Interviewer: A tryptophan stands out among the charged side chains of this site, on a DUF3253 domain-containing protein from Acetobacteraceae.

The target reads: MSEPAIRDAILAQARACGPEKSFTPEDVARALTSENWQSLLARIRREATVLAREGQIDVLRKGKPVDLDVEVRGVIRLRARA

The starting minibinder, 68 residues long, reads: QSYYEEFMENLEGALGSSPATIFATVLVLAQQMAEDVKTPEEMREVERDGRRAYREMLRRKARREAAQ

Structure prediction before any mutation:
Amino acid sequence: MSEPAIRDAILAQARACGPEKSFTPEDVARALTSENWQSLLARIRREATVLAREGQIDVLRKGKPVDLDVEVRGVIRLRARA
Amino acid sequence: QSYYEEFMENLEGALGSSPATIFATVLVLAQQMAEDVKTPEEMREVERDGRRAYREMLRRKARREAAQ
């Protein structure tokens, strides 16, 4: 599983959900593989941060965009940027 | 949005999966919350959110039972 493939999967989920519906790194992981999907979570979260810095998605905590200059920890959701 | 609301919203994506996948998702989310909650104030907020969510669950359960 390559980093470009992970980014593509995040963006595919973002397009499917649209800018009004958020999704999770867990949703992306489960879509990429049925076995040991938990092992992808750190990589998915990292690539989501890259995409957010590029302006393609928002990374959300408790419904609010996070400060991308600070380490993103904890429970998050992702959303396409309108 | 409270810690509990976000936890439950994230768990929703796993509903309909196998029991093993649901339990794995619960464990991942719990671990993420533990990583997110660092200060005593954050710990108190999680506790308040959990108590509120539990009370809401009990109210919804009671309404369903009264309607049957």
């Amino acid at each position: 599983m390559s980093e470009p493939a992970i980014r593509d999967a995040i963006l595919a989920q973002a397009r499917a959900c649209g800018p009004e519906k958020s999704f999770t790194p867990e949703d992306v992981a489960r879509a990429l593989t049925s076995e040991n999907w938990q092992s992808l979570l750190a990589r998915i979260r990292r690539e989501a941060t890259v995409l957010a810095r590029e302006g393609q998605i928002d990374v959300l905590r408790k419904g609010k965009p996070v400060d991308l200059d600070v380490e993103v920890r904890g429970v998050i959701r992702l959303r396409a940027r309108a | 949005q409270s810690y509990y609301e976000e936890f439950m919203e994230n768990l929703e994506g796993a509903l309909g999966s196998s029991p093993a996948t649901i339990f794995a998702t619960v464990l991942v989310l719990a671990q993420q919350m533990a990583e997110d909650v660092k200060t005593p104030e954050e710990m108190r907020e999680v506790e308040r959110d959990g108590r509120r969510a539990y009370r809401e669950m009990l109210r919804r359960k009671a309404r369903r039972e009264a309607a049957q």

Designer: Every structure and outcome here is computed, a plausible guess rather than a measurement.

Interviewer: The first round edits the binder from A to M at position 30, in helix 2. The start has no reliable docking arrangement. Which way does binding move?

Designer: Upward, as predicted, so this becomes the reference, the best design so far and the base for further edits. Binder M30 makes no lasting target contact, so it may act indirectly.

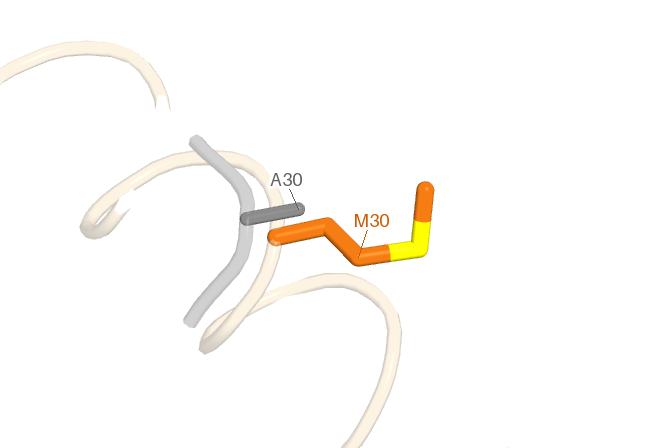
A to M at position 30, old side chain gray and new orange, with no target residue (blue in close-ups) near enough to draw. Only one of the repeated predictions is pictured each time, with dashes for its possible hydrogen bonds; the text follows the consensus of the predictions, so the two can differ.

Interviewer: In helix 1, binder N10 hydrogen-bonds to target R77, and the backbone of binder G13 to target R30. Does binding rise with N to E at position 10 plus G to Y at position 13?

Designer: No, predicted binding falls sharply, and the docking becomes uncertain. Tyrosine may crowd a close backbone approach, but either edit could be responsible.

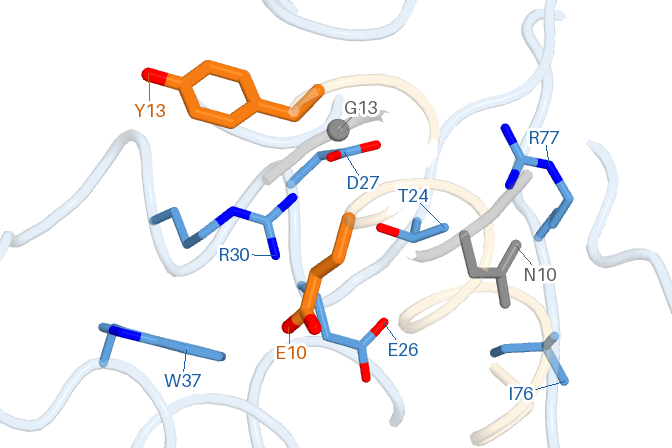
N to E at position 10 and G to Y at position 13, overlaid on the reference pose near target R30 and R77.

Interviewer: Binder Y4, in helix 1, has no consistent target contact. What does Y to F at position 4 do to affinity?

Designer: Lowers it, in the model. The phenylalanine also stays clear. Binder E6 trades its salt bridge with target K62 for a backbone hydrogen bond, perhaps costing more than new packing nearby repays.

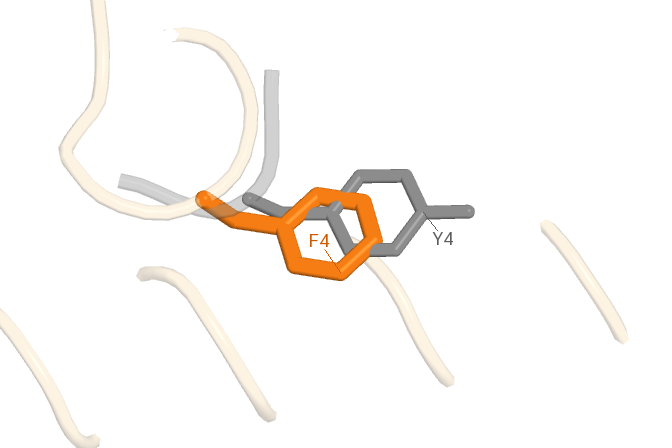
Y to F at position 4, with no target residue nearby.

Interviewer: Binder D36, in helix 2, forms a salt bridge with target R61 and a hydrogen bond to the backbone of target V75. Your estimate for D to G at position 36?

Designer: It greatly weakens binding, by this estimate, leaving no dependable pose. Glycine removes the carboxylate behind both contacts and may loosen the helix.

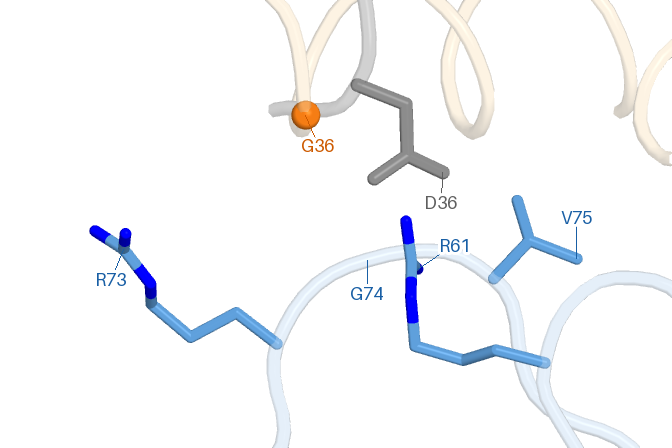
D to G at position 36, overlaid on the reference pose near target R61 and V75.

Interviewer: Binder E9, in helix 1, lies against target R77 and pairs with its charge, as binder D36 pairs with target R61. Does E to W at position 9 plus D to F at position 36 compromise recognition?

Designer: Yes, predicted recognition suffers badly, with no clear docking. Aromatic rings cannot replace those salt bridges, though the blame cannot be divided.

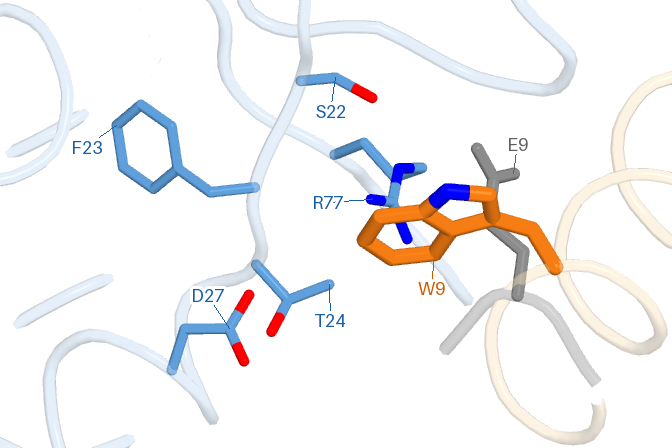
E to W at position 9, overlaid on the reference pose near target T24 and R77.

Interviewer: Binder V28, in helix 2, nestles against target E26, W37 and L41. Which way does binding go with V to A at position 28 plus D to K at position 36, the partner of target R61?

Designer: Steeply downward, in the prediction, and the placement is unreliable. Lysine probably repels the arginine and alanine fills less space, but neither is tested alone.

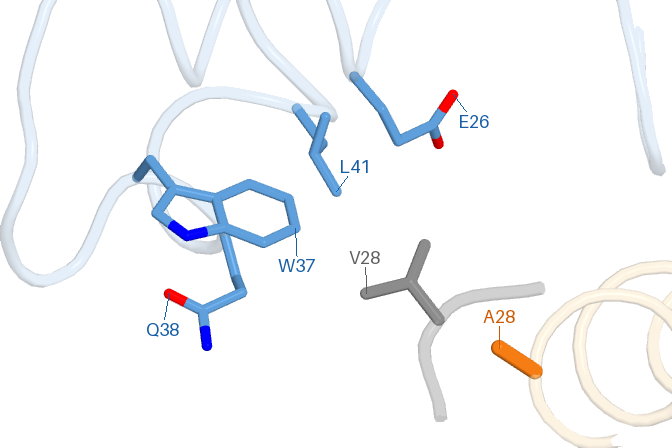
V to A at position 28, overlaid on the reference pose near target W37 and L41.

Interviewer: Take E to N at position 9, beside target R77, with V to M at position 28, on that same patch. Does binding rise?

Designer: No, predicted binding stays flat, and the reference stands. Binder N9 makes a backbone hydrogen bond with target R77, while binder M28 meets target Q38 and L41. The salt bridge at position 9 seems dispensable in this combination.

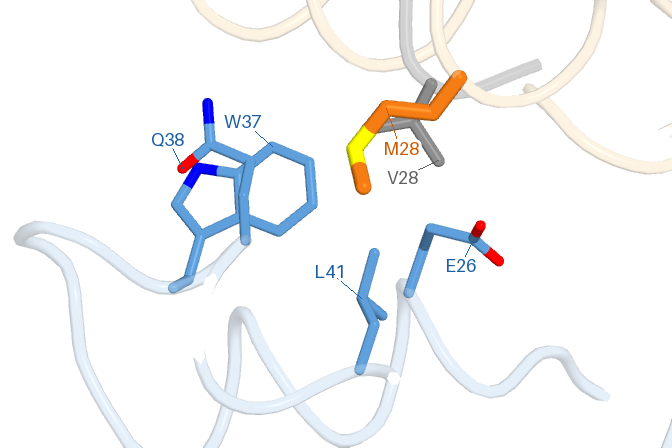
V to M at position 28, with target W37, Q38 and L41.

Interviewer: What does N to Y at position 10 do to affinity, given the asparagine's hydrogen bond to target R77?

Designer: Lowers the expected affinity, and no convincing pose emerges. The ring may be too large for a spot suited to a small polar group.

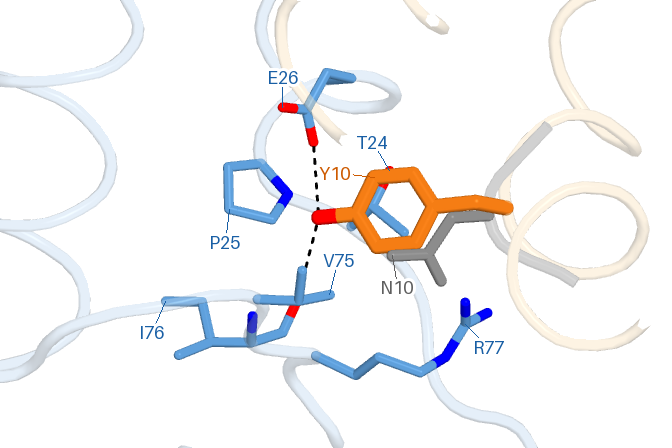
N to Y at position 10, with target T24 and R77.

Interviewer: Binder E6, in helix 1, pairs with target K62 and rests on target V75. Does E to K at position 6 strengthen, weaken or preserve binding?

Designer: Weakens it, by this estimate, with the docking unresolved. Lysine facing lysine probably turns attraction into repulsion.

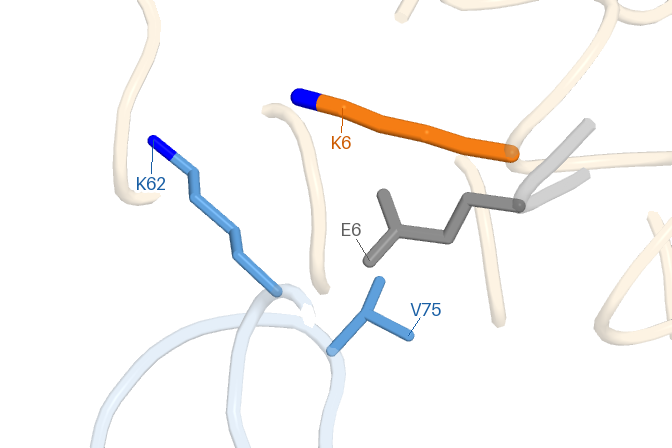
E to K at position 6, with target K62 and V75.

Interviewer: Does E to Q at position 9, at the salt bridge with target R77, compromise recognition?

Designer: Yes, severely in the model, which finds no trustworthy placement. Lost charge cannot be the whole explanation, since neutral asparagine is tolerated alongside binder M28. Side-chain length or that companion edit may matter.

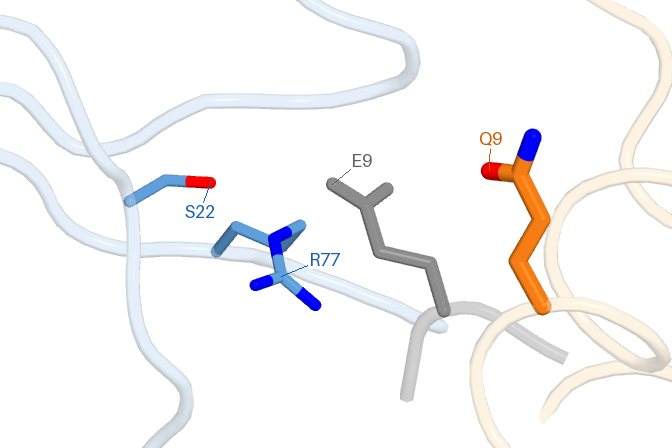
E to Q at position 9, overlaid on the reference pose near target S22 and R77.

Interviewer: Binder Q1, at the chain's tip, grazes target K62, while binder R60, in helix 3, has no regular target partner. Where does binding go with Q to M at position 1 plus R to E at position 60?

Designer: Strongly upward, as computed, and both edits join the reference. Neither new residue holds the target. Elsewhere, binder E9 gains a backbone hydrogen bond with target R77, and binder N10 and T25 settle against target T24 and E26, respectively, while some other packing goes. A more negative binder may suit this arginine-rich site, but neither edit can be credited alone.

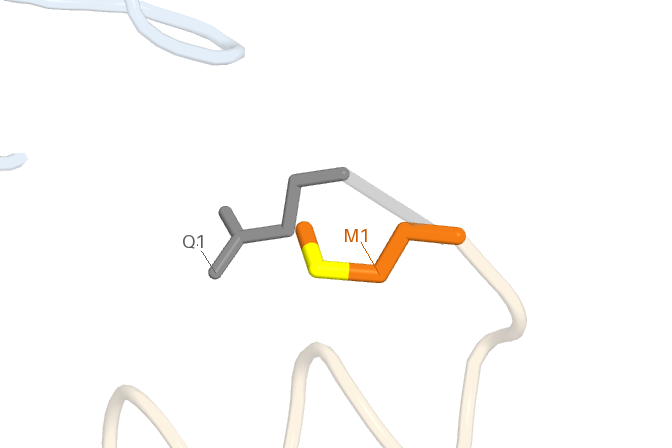
Q to M at position 1, with no target residue nearby.

Interviewer: Binder L15, in helix 1, makes no persistent target contact. Does binding rise after L to V at position 15?

Designer: No, it is predicted to stay level, so the edit is dropped. Valine also stays off the target, which probably explains the indifference.

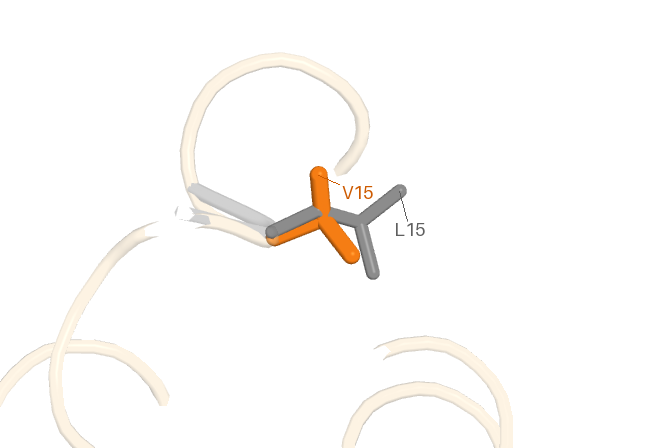
L to V at position 15, with no target residue nearby.

Interviewer: Its neighbor, binder A14, just brushes target R30. What does A to G at position 14 do to affinity?

Designer: Lowers modelled affinity greatly. The glycine skims target D27 and R30, and binder G13 loses its backbone hydrogen bond to that arginine. Consecutive glycines may leave the helix too flexible.

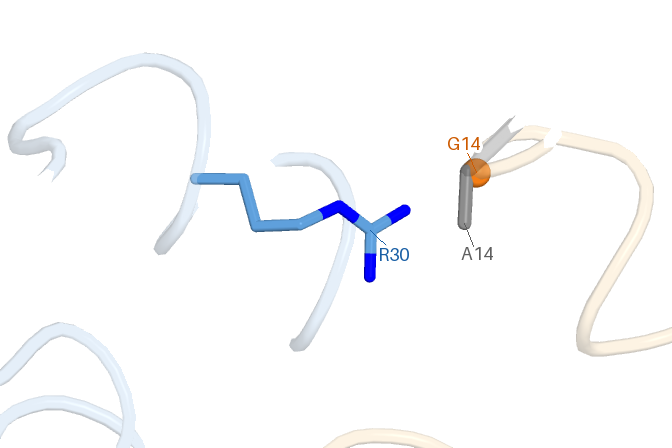
A to G at position 14, with target R30.

Interviewer: Binder S17, in a loop, also lightly touches target R30. Your estimate for S to R at position 17?

Designer: Binding is preserved, by this estimate, and the reference stays. The two arginines lie against each other, so added packing may offset their repulsion.

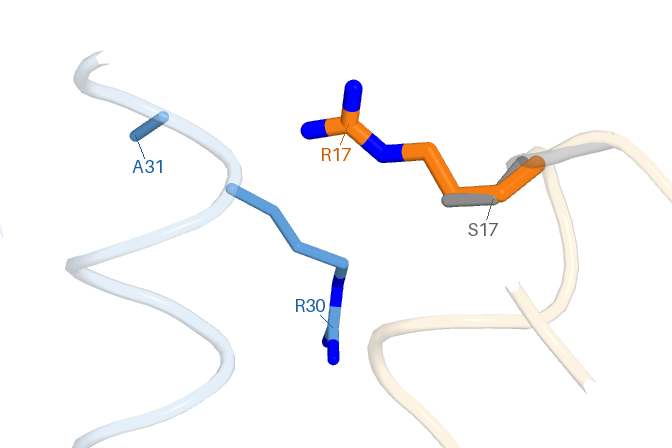
S to R at position 17, with target R30 and A31.

Interviewer: In helix 2, binder T25 touches target E26 and hydrogen-bonds to target R30. Binder Q32 hydrogen-bonds to target E26 and lies against target G74 and V75. Does T to W at position 25 plus Q to W at position 32 compromise recognition?

Designer: Yes, predicted recognition declines. Binder W25 meets target T24, E26 and W37, and binder W32 adds target P25, L41 and R45. But both hydrogen bonds vanish, and binder V28 leaves target E26 and W37. Together, the rings seem to displace better interactions.

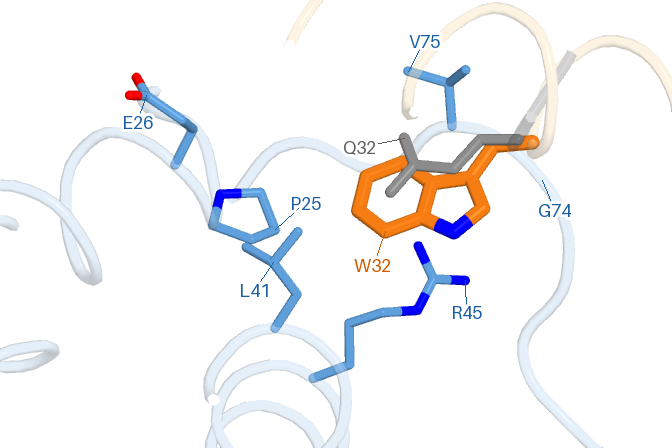
Q to W at position 32, with target P25, L41 and R45.

Interviewer: And the direction for Q to E at position 32 alone, at that hydrogen bond to target E26?

Designer: No predicted change, so glutamine stays. Binder E32 keeps the loop packing and forms a salt bridge with target R45, perhaps balancing the like charge of target E26.

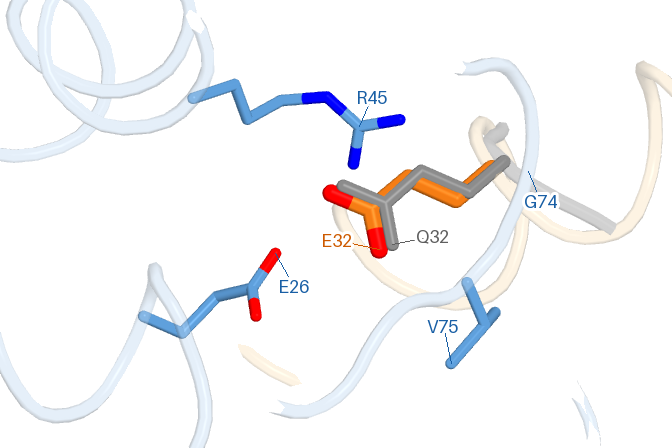
Q to E at position 32, with target E26 and R45.

Interviewer: Binder A24, in helix 2, scarcely reaches target W37 and Q38. Does binding rise after A to L at position 24?

Designer: No, computed binding holds steady, and the edit is not kept. Leucine presses on both, but binder V28 loses target W37, so one contact may simply replace another.

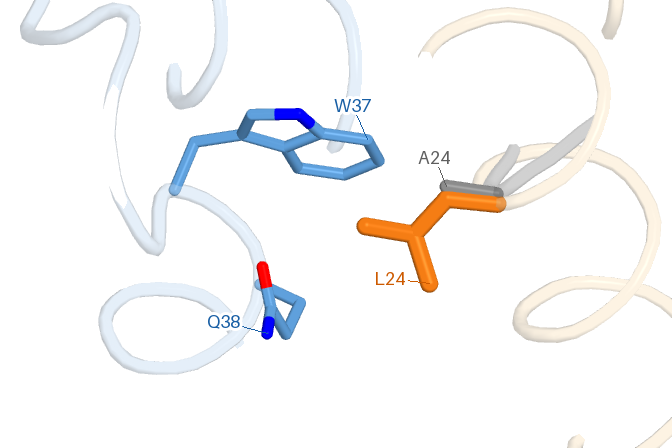
A to L at position 24, with target W37 and Q38.

Interviewer: Which design comes out best overall?

Designer: The one carrying binder M1, M30 and E60. It is predicted to bind far better than the start, with a confidently modelled interface, although none of those residues steadily touches the target.

Its sequence is: MSYYEEFMENLEGALGSSPATIFATVLVLMQQMAEDVKTPEEMREVERDGRRAYREMLREKARREAAQ

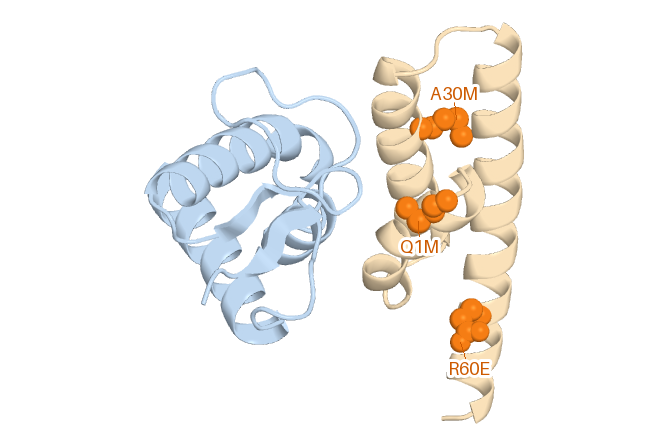
The final complex, target pale blue and binder pale orange, with side chains that differ from the start as orange spheres.

Interviewer: What does this target want from a binder?

Designer: The predictions favor acidic residues facing its positive charges: binder E6 at target K62, binder D36 at target R61, and binder E9 at target R77, though charge alone does not explain that last preference. They favor compact hydrogen-bonding groups too, with binder N10 at target R77 and the backbone of binder G13 at target R30, apparently supported by alanine at position 14.

Along helix 2, they favor a medium hydrophobic side chain at position 28, near target W37 and L41, with threonine at 25 and glutamine or glutamate at 32. Binder L29 and M33 cover target V75, though neither is varied. They argue against reversing the acidic charges, glutamine at 9, glycine at 14 or 36, and bulky aromatics in place of polar contacts.